# A nanobody against bacterial cytidine deaminase

A tyrosine, with a glutamate on one side and two lysines on the other, marks a strand near the C-terminus of the target, a bacterial cytidine deaminase. The binder is a 126-residue nanobody, numbered sequentially rather than by an antibody scheme. Every structure and binding effect described here is computed, and none is measured.

Target sequence: MMDTKALIQETLDLRQKAYAIYSNFHVGAILVTEDDQKYKGVNIEISSYGLTICAERLAVFKARADGIEKFKAIFIASDSEKITSPCGACRQVLWELAGDIDVFMINRHGEYKKMKMSQLLPVGFDRSFL

Starting nanobody: QVQLVESGGGLVQAGGSLRLSCAVSGRTFSLAGLGWFRQAPGKEREFVAGIEVLDGRTYVADSAKGRFTISRDNAKNSVYLQMDSLKPEDTALYYCAASEFGSPNGIFDPEKYDYWGQGTQVTVSS

Predicted complex (target, then binder):
């Protein structure tokens, strides 16, 4: 059984590893596999804005590079006072590579909301629309 | 988009038992907390018992500890409050409540709950 409270705190702590020198806005993400392995990501900013990688994408790309394809949850913590959701690009990547997993969105105070990935992407893009 | 409907209230003599039920319907996946609160006439609504949905951990107010038990049946989408050794001071309108947000100590705070039932009356006679 996943220790949700420990993962929330671990994701909050992970923010301090972000390379966020341009925005000063730190995000940590922990992607949990079906076998309870953890893949961590932080936002890494580059001055060319389009080359910046978000915490969520970094986490899922690292897992995919290791050949892991089955996931159950992602925890995303930021410096925000409000509970915020992944941006549209990150939602699409998570949907395609991780599927309908649980998404825990955590603010700077440890308050959280849990949603399914399908709730964050109201009309999921898949091959049925091609 | 979440609805809560309480039942099981009534008149009972001191020392007796009641089991309150709360039917939870609608979009329930995002619920993080479920609780029972009560309000006696002229008093503020107070915490009775709660469940953290994610880990199943339960909490019971000191005034009810050892006498009341909260439980959840996911298959029936129901929350229960088993009330034993009832006292006249337990007389109140009992509310079921649900929250979409998890927060430290939020289970105890009525302002952290997003959805409320209409309440069911419990009256304990001496």
């Amino acid at each position: 059984m996943m220790d949700t409270k420990a993962l929330i705190q671990e994701t909050l702590d992970l923010r301090q590893k972000a390379y966020a020198i341009y925005s000063n806005f730190h995000v940590g993400a922990i992607l949990v596999t079906e076998d309870d392995q953890k893949y961590k990501g932080v936002n890494i900013e580059i001055s060319s804005y389009g080359l910046t990688i978000c915490a969520e994408r970094l986490a899922v790309f690292k897992a995919r590079a290791d050949g892991i394809e089955k996931f159950k949850a992602i925890f995303i913590a930021s410096d925000s006072e409000k509970i915020t959701s992944p941006c549209g690009a990150c939602r699409q990547v998570l949907w395609e590579l991780a599927g309908d997993i649980d998404v825990f969105m955590i603010n700077r105070h440890g308050e959280y909301k849990k949603m399914k990935m399908s709730q964050l992407l109201p009309v999921g893009f898949d091959r049925s629309f091609l | 988009q979440v609805q809560l409907v309480e039942s099981g209230g009534g008149l009972v003599q001191a020392g007796g038992s009641l089991r309150l039920s709360c039917a939870v319907s609608g979009r329930t996946f995002s619920l993080a907390g479920l609780g029972w609160f009560r309000q006696a006439p002229g008093k503020e609504r107070e915490f009775v018992a709660g469940i953290e949905v994610l880990d199943g951990r339960t909490y019971v107010a000191d005034s009810a500890k050892g006498r009341f038990t909260i439980s959840r049946d996911n298959a029936k989408n129901s929350v229960y409050l088993q009330m034993d050794s009832l006292k006249p001071e337990d007389t109140a309108l009992y509310y079921c409540a649900a929250s979409e947000f998890g927060s430290p100590n939020g289970i105890f705070d009525p302002e952290k709950y997003d959805y409320w039932g209409q309440g069911t009356q419990v009256t304990v006679s001496s």

All swaps are in the nanobody. Each mutant is compared with the parent sequence, meaning the best design so far. The starting nanobody has no reliably modelled position on the target.

## Positions across the three binding loops

Q: Ser30 in CDR1 and Leu54 in CDR2 have no established contacts. What do Ser30 to Pro and Leu54 to Phe do together?

A: Predicted binding is reduced. The mutant has no reliable pose either, and the effects of the two swaps cannot be separated.

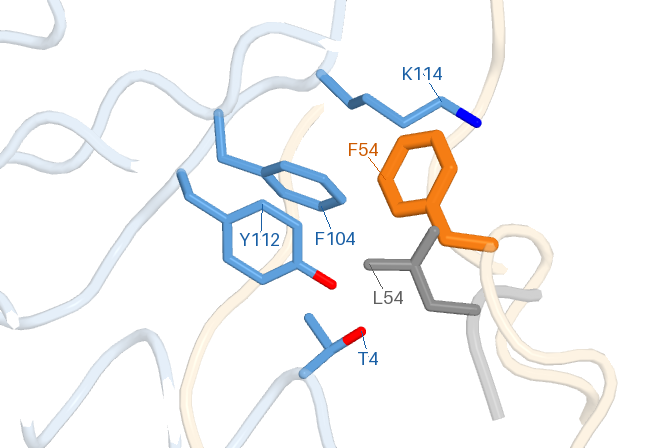
Leu54 to Phe near target Thr4, Phe104, Tyr112 and Lys114, with the old side chain gray, the new one orange and target residues blue. Here and below, any dashes link polar atoms that lie close in one sampled model; only those that persist from model to model count as bonds in the text.

Q: What happens with Ser30 to Ile alone?

A: Predicted affinity falls. Isoleucine replaces a hydroxyl with a branched hydrocarbon, but the placement stays too uncertain to show why that matters.

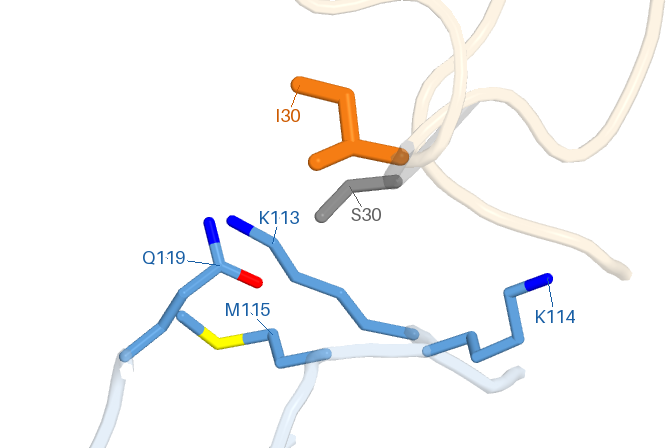
Ser30 to Ile, with target Lys113, Lys114, Met115 and Gln119.

Q: How does Ser30 to Arg, a long and positively charged replacement, compare?

A: This swap is expected to hurt. No dependable contacts emerge to explain it, and the serine stays.

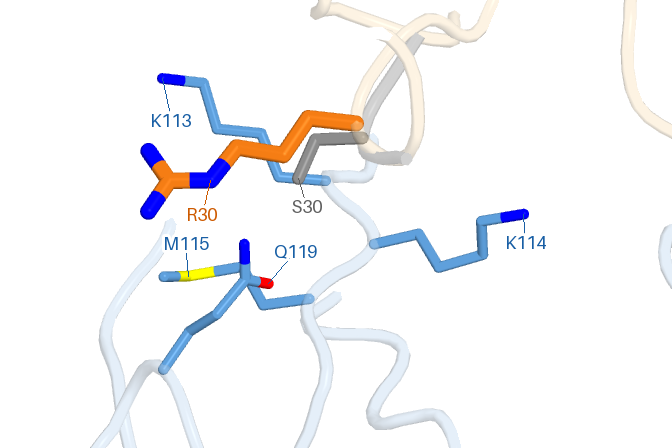
Ser30 to Arg beside target Lys113, Lys114, Met115 and Gln119.

Q: Ala32 in CDR1 has no known partner. What is the effect of Ala32 to Asp?

A: It is predicted to be deleterious. The added negative charge leaves the nanobody without a settled position.

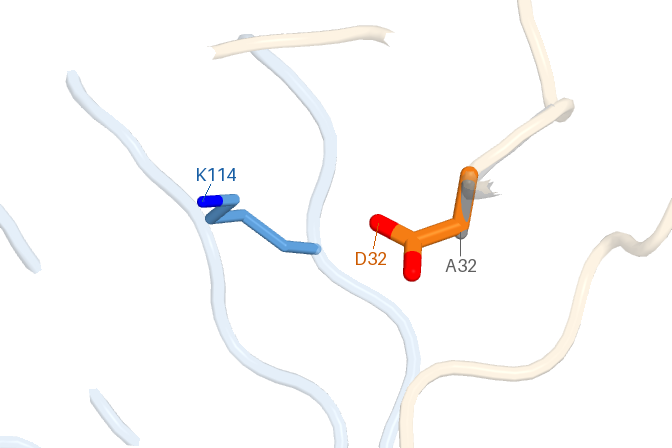
Ala32 to Asp with target Lys114, the old binder laid onto the new pose.

Q: Gly102 in CDR3 also lacks assigned contacts. What does Gly102 to Val do?

A: Predicted binding is reduced, and the pose remains uncertain. Valine may restrict a backbone shape that glycine allows, though no contacts confirm this.

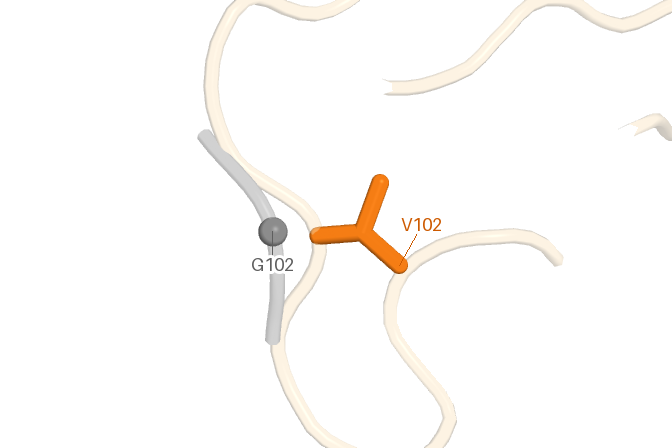
Gly102 to Val, with the old binder laid onto the new pose and no target residue close enough to draw.

Q: Phe29 in CDR1 has no defined partner. What follows from Phe29 to Ala combined with Gly102 to Asp?

A: Predicted affinity falls. The pair removes a ring and adds a charge without yielding a credible complex, and either swap could be responsible.

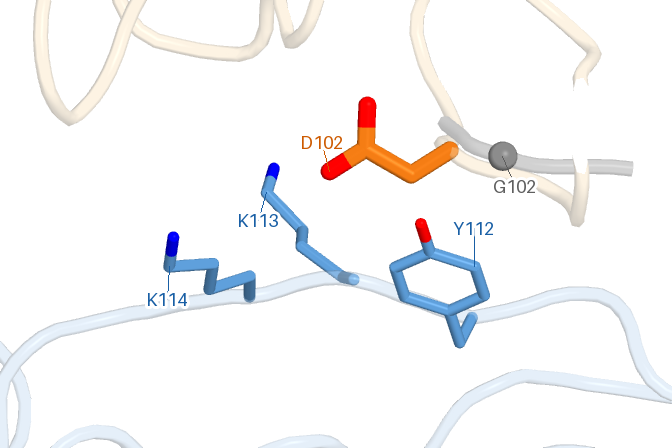
Gly102 to Asp near target Tyr112, Lys113 and Lys114.

## The CDR1 and CDR2 side of the interface

Q: What does removing a whole side chain, Phe29 to Gly, do?

A: The change is expected to hurt. Simply clearing away the ring does not give the nanobody a defined position.

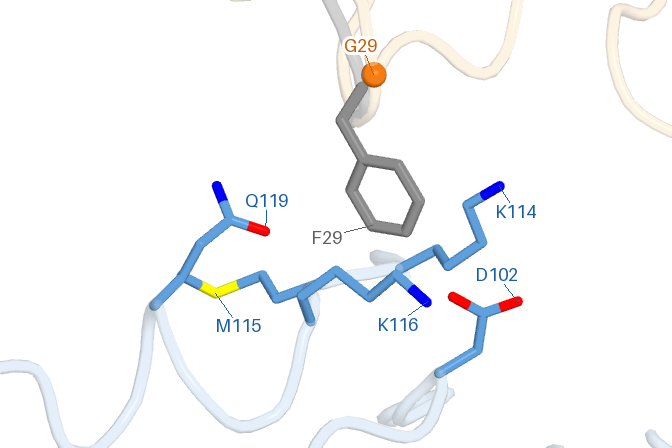
Phe29 to Gly, with target Asp102, Lys114, Met115, Lys116 and Gln119.

Q: How does a mutant with Ala32 to Asp and Leu54 to Ile fare?

A: Predicted binding is reduced, with no trustworthy pose. Asp32 is already unfavorable alone, so this says little about Ile54.

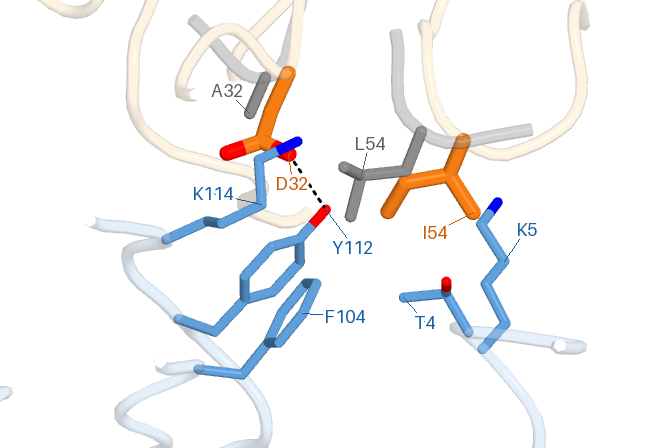
Leu54 to Ile and Ala32 to Asp, with target Thr4, Lys5, Phe104, Tyr112 and Lys114.

Q: Asp55 in CDR2 has no established contacts. What comes of reversing its charge with Asp55 to Arg?

A: The reversal is predicted to be deleterious. The model is too uncertain to supply a reason.

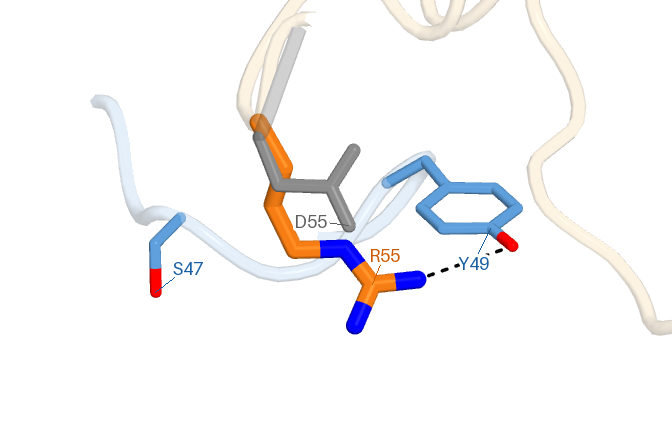
Asp55 to Arg with target Ser47 and Tyr49, the old binder laid onto the new pose.

Q: What does a larger ring, Phe29 to Trp, do?

A: Predicted affinity falls, and the placement is still unresolved. Like shrinking this side chain, enlarging it leaves the starting nanobody as the parent sequence.

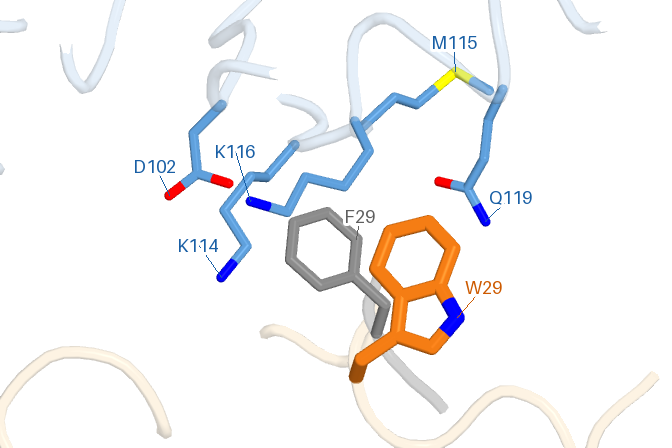
Phe29 to Trp beside target Asp102, Lys114, Met115, Lys116 and Gln119.

Q: What follows from Phe29 to Asp combined with Leu54 to Phe, at two positions without defined partners?

A: Predicted binding is greatly improved, a confident pose appears, and this mutant becomes the parent sequence. Asp29 makes a backbone hydrogen bond to target Lys114 and also hydrogen bonds to target Gln119. Phe54 rests against target Thr4, Phe104, Tyr112 and Lys114.

An acid plausibly suits this lysine-rich strand, while the ring can cover nearby aromatic surface. Credit belongs to the pair, since Phe54 brings no such gain alongside Pro30 and Asp29 is untested without Phe54.

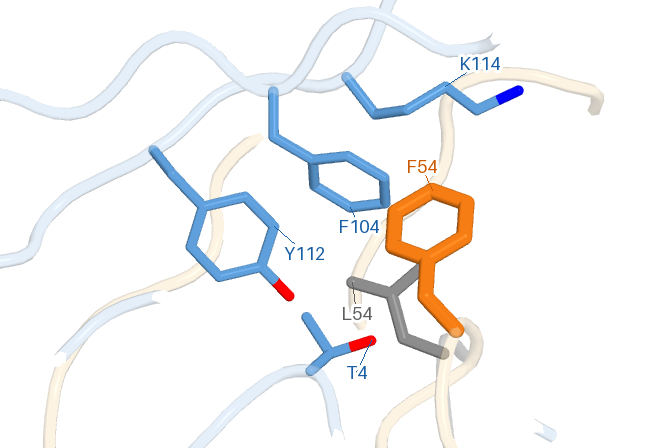
Leu54 to Phe among target Thr4, Phe104, Tyr112 and Lys114.

Q: Asp29 hydrogen bonds with target Lys114 and Gln119. What does Asp29 to Thr do?

A: Predicted affinity falls sharply, and the reliable pose is lost although Phe54 remains. Threonine is polar but neutral and branched, so the site seems to need aspartate's charge or shape.

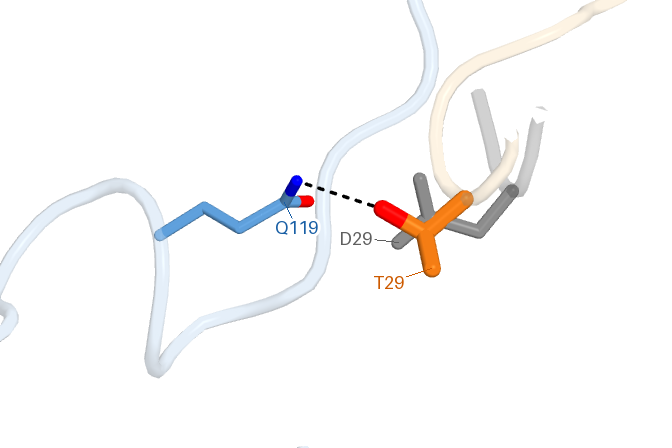
Asp29 to Thr, with target Gln119.

Q: Asp55 lies against target Thr4, close to the like charge of target Asp3. What is the effect of Asp55 to Tyr?

A: It is predicted to be strongly deleterious, leaving no dependable pose. Removing a repulsion looks attractive, and the contacts do not explain the loss.

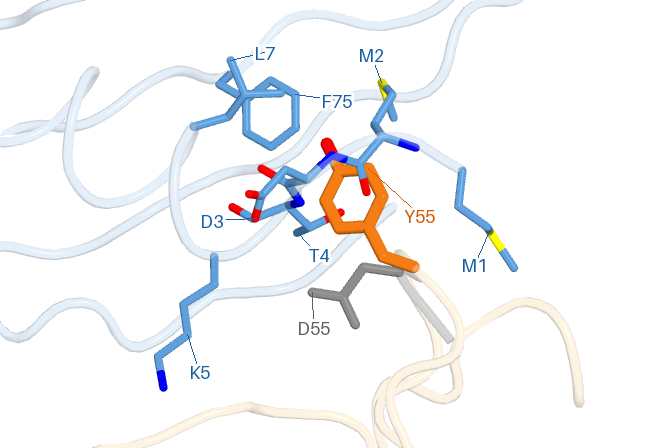
Asp55 to Tyr laid onto the earlier design's pose, with nearby target residues including Met2, Asp3, Thr4 and Leu7.

## The target's Tyr112 strand

Q: Phe54 touches target Thr4, Phe104, Tyr112 and Lys114, and Pro104 in CDR3 touches target Gly110. What do Phe54 to Ala and Pro104 to Ser do?

A: Predicted binding is greatly reduced. Ala54 reaches only target Thr4. Ser104 gains a backbone-to-backbone hydrogen bond with target Gly110, and nanobody Glu52 bonds to target Tyr112. However, Asp29 loses its backbone bond to target Lys114, and nanobody Arg57 loses its salt bridge with target Asp3. The missing ring is a likely cause, though replacing the proline may contribute.

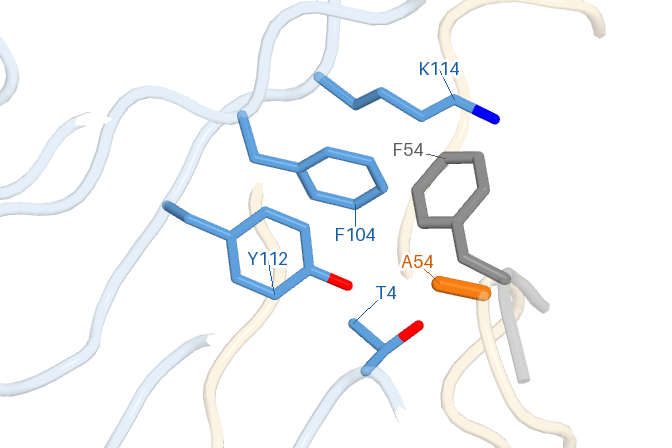
Phe54 to Ala, with target Thr4, Phe104, Tyr112 and Lys114.

Q: Ala32 sits against target Tyr112. What happens with Ala32 to Val?

A: Predicted affinity rises, and the swap joins the parent sequence. Val32 touches both Tyr112 and Lys114 of the target, probably because its extra methyl groups fill space beside the ring and the lysine's hydrocarbon stem.

The surroundings shift too. Phe54 gives up those same two partners, and nanobody Leu31 takes over from Asp29 in making a backbone bond to target Lys114. Asp29 now leans on target Lys116, and Glu52 on target Thr4.

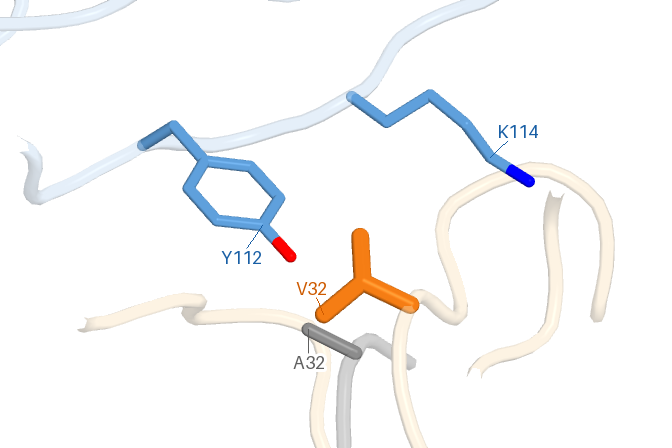
Ala32 to Val beside target Tyr112 and Lys114.

Q: Ser30 hydrogen bonds to target Gln119 and the backbone of target Lys114, while Phe101 in CDR3 contacts target Ile83, Glu111 and Lys113. What do Ser30 to Ile and Phe101 to Ala do?

A: Together they are expected to hurt. Ile30 only grazes the serine's two partners, Ala101 keeps just Lys113, and Asp29 comes away from target Lys116. Lost hydrogen bonds and lost ring contacts could both matter, and this mutant cannot separate them.

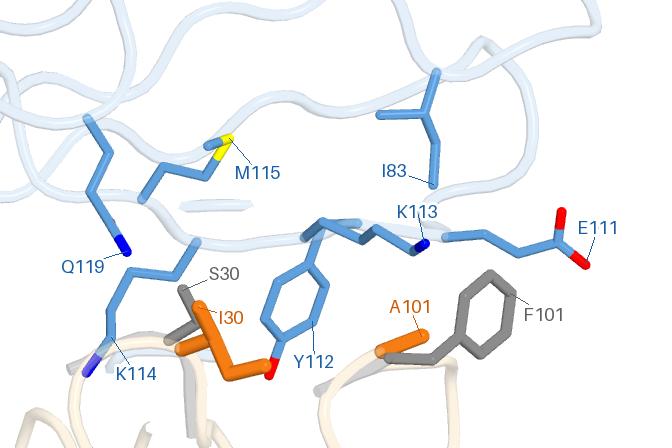
Phe101 to Ala and Ser30 to Ile, with target residues including Ile83, Glu111, Lys113, Lys114 and Gln119.

## The target's N-terminal end

Q: Asp55 now touches target Met1, hydrogen bonds to the side chain and backbone of target Thr4, and remains near target Asp3. What does Asp55 to Tyr do in this parent sequence?

A: Predicted binding is improved, and the swap is kept. Tyr55 spreads across target Met2, Asp3, Thr4, Leu7, Asp36 and Lys72, and hydrogen bonds to Asp36. Asp29 regains its backbone bond to target Lys114, and Phe54 reaches target Asp102. Glu52 trades a hydrogen bond with target Tyr112 for one with target Thr4, while Arg57 loses some packing against target Asp3.

The ring probably helps by covering more surface and removing a charge clash. Yet the same swap is strongly unfavorable with Ala32, so its benefit depends on Val32, perhaps through the shifted seating of CDR2.

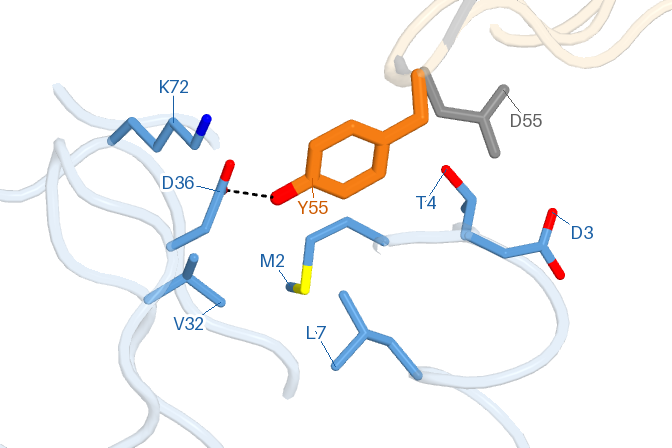
Asp55 to Tyr among target Met2, Asp3, Thr4, Leu7, Val32, Asp36 and Lys72.

## The interface as a whole

The best design carries Phe29 to Asp, Ala32 to Val, Leu54 to Phe and Asp55 to Tyr. Its modelled interface is confident, and its predicted binding is far better than that of the starting nanobody.

Final nanobody: QVQLVESGGGLVQAGGSLRLSCAVSGRTDSLVGLGWFRQAPGKEREFVAGIEVFYGRTYVADSAKGRFTISRDNAKNSVYLQMDSLKPEDTALYYCAASEFGSPNGIFDPEKYDYWGQGTQVTVSS

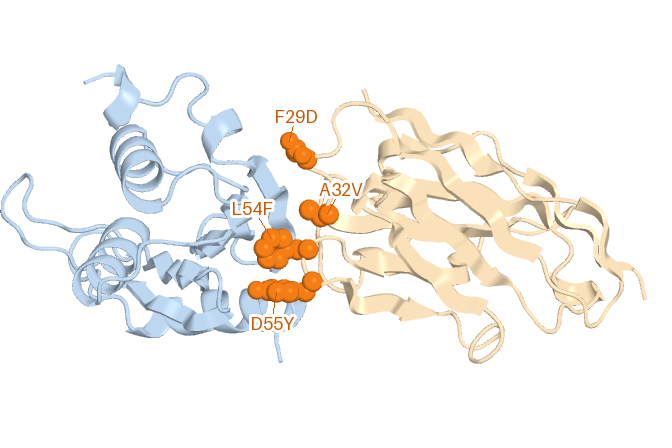
The whole final complex, with the target pale blue, the binder pale orange and side chains that differ from the start as orange spheres.

Along the target's Tyr112 strand, the predictions favor aspartate at nanobody position 29 beside Lys114 and Lys116, a small hydrogen-bonding serine at 30, and a compact nonpolar valine at 32. From CDR3, Phe101 covers target Ile83 and Glu111, and Gly102 pairs its backbone with that of target Tyr112.

In CDR2 they favor two aromatic rings. Phe54 ends up against target Lys72, Ala73, Asp102 and Phe104, and Tyr55 lies along the target's N-terminal end. Nearby, Glu52 hydrogen bonds to target Thr4 and Arg57 forms a salt bridge with target Asp3, although neither nanobody position is tested by a swap.

The predictions argue against threonine at 29 and against tyrosine at 55 while position 32 is still alanine. More tentatively, because the evidence comes from paired swaps or uncertain poses, they disfavor bulk at 30, an acid at 32, replacing Gly102, and trimming the rings at 54 or 101.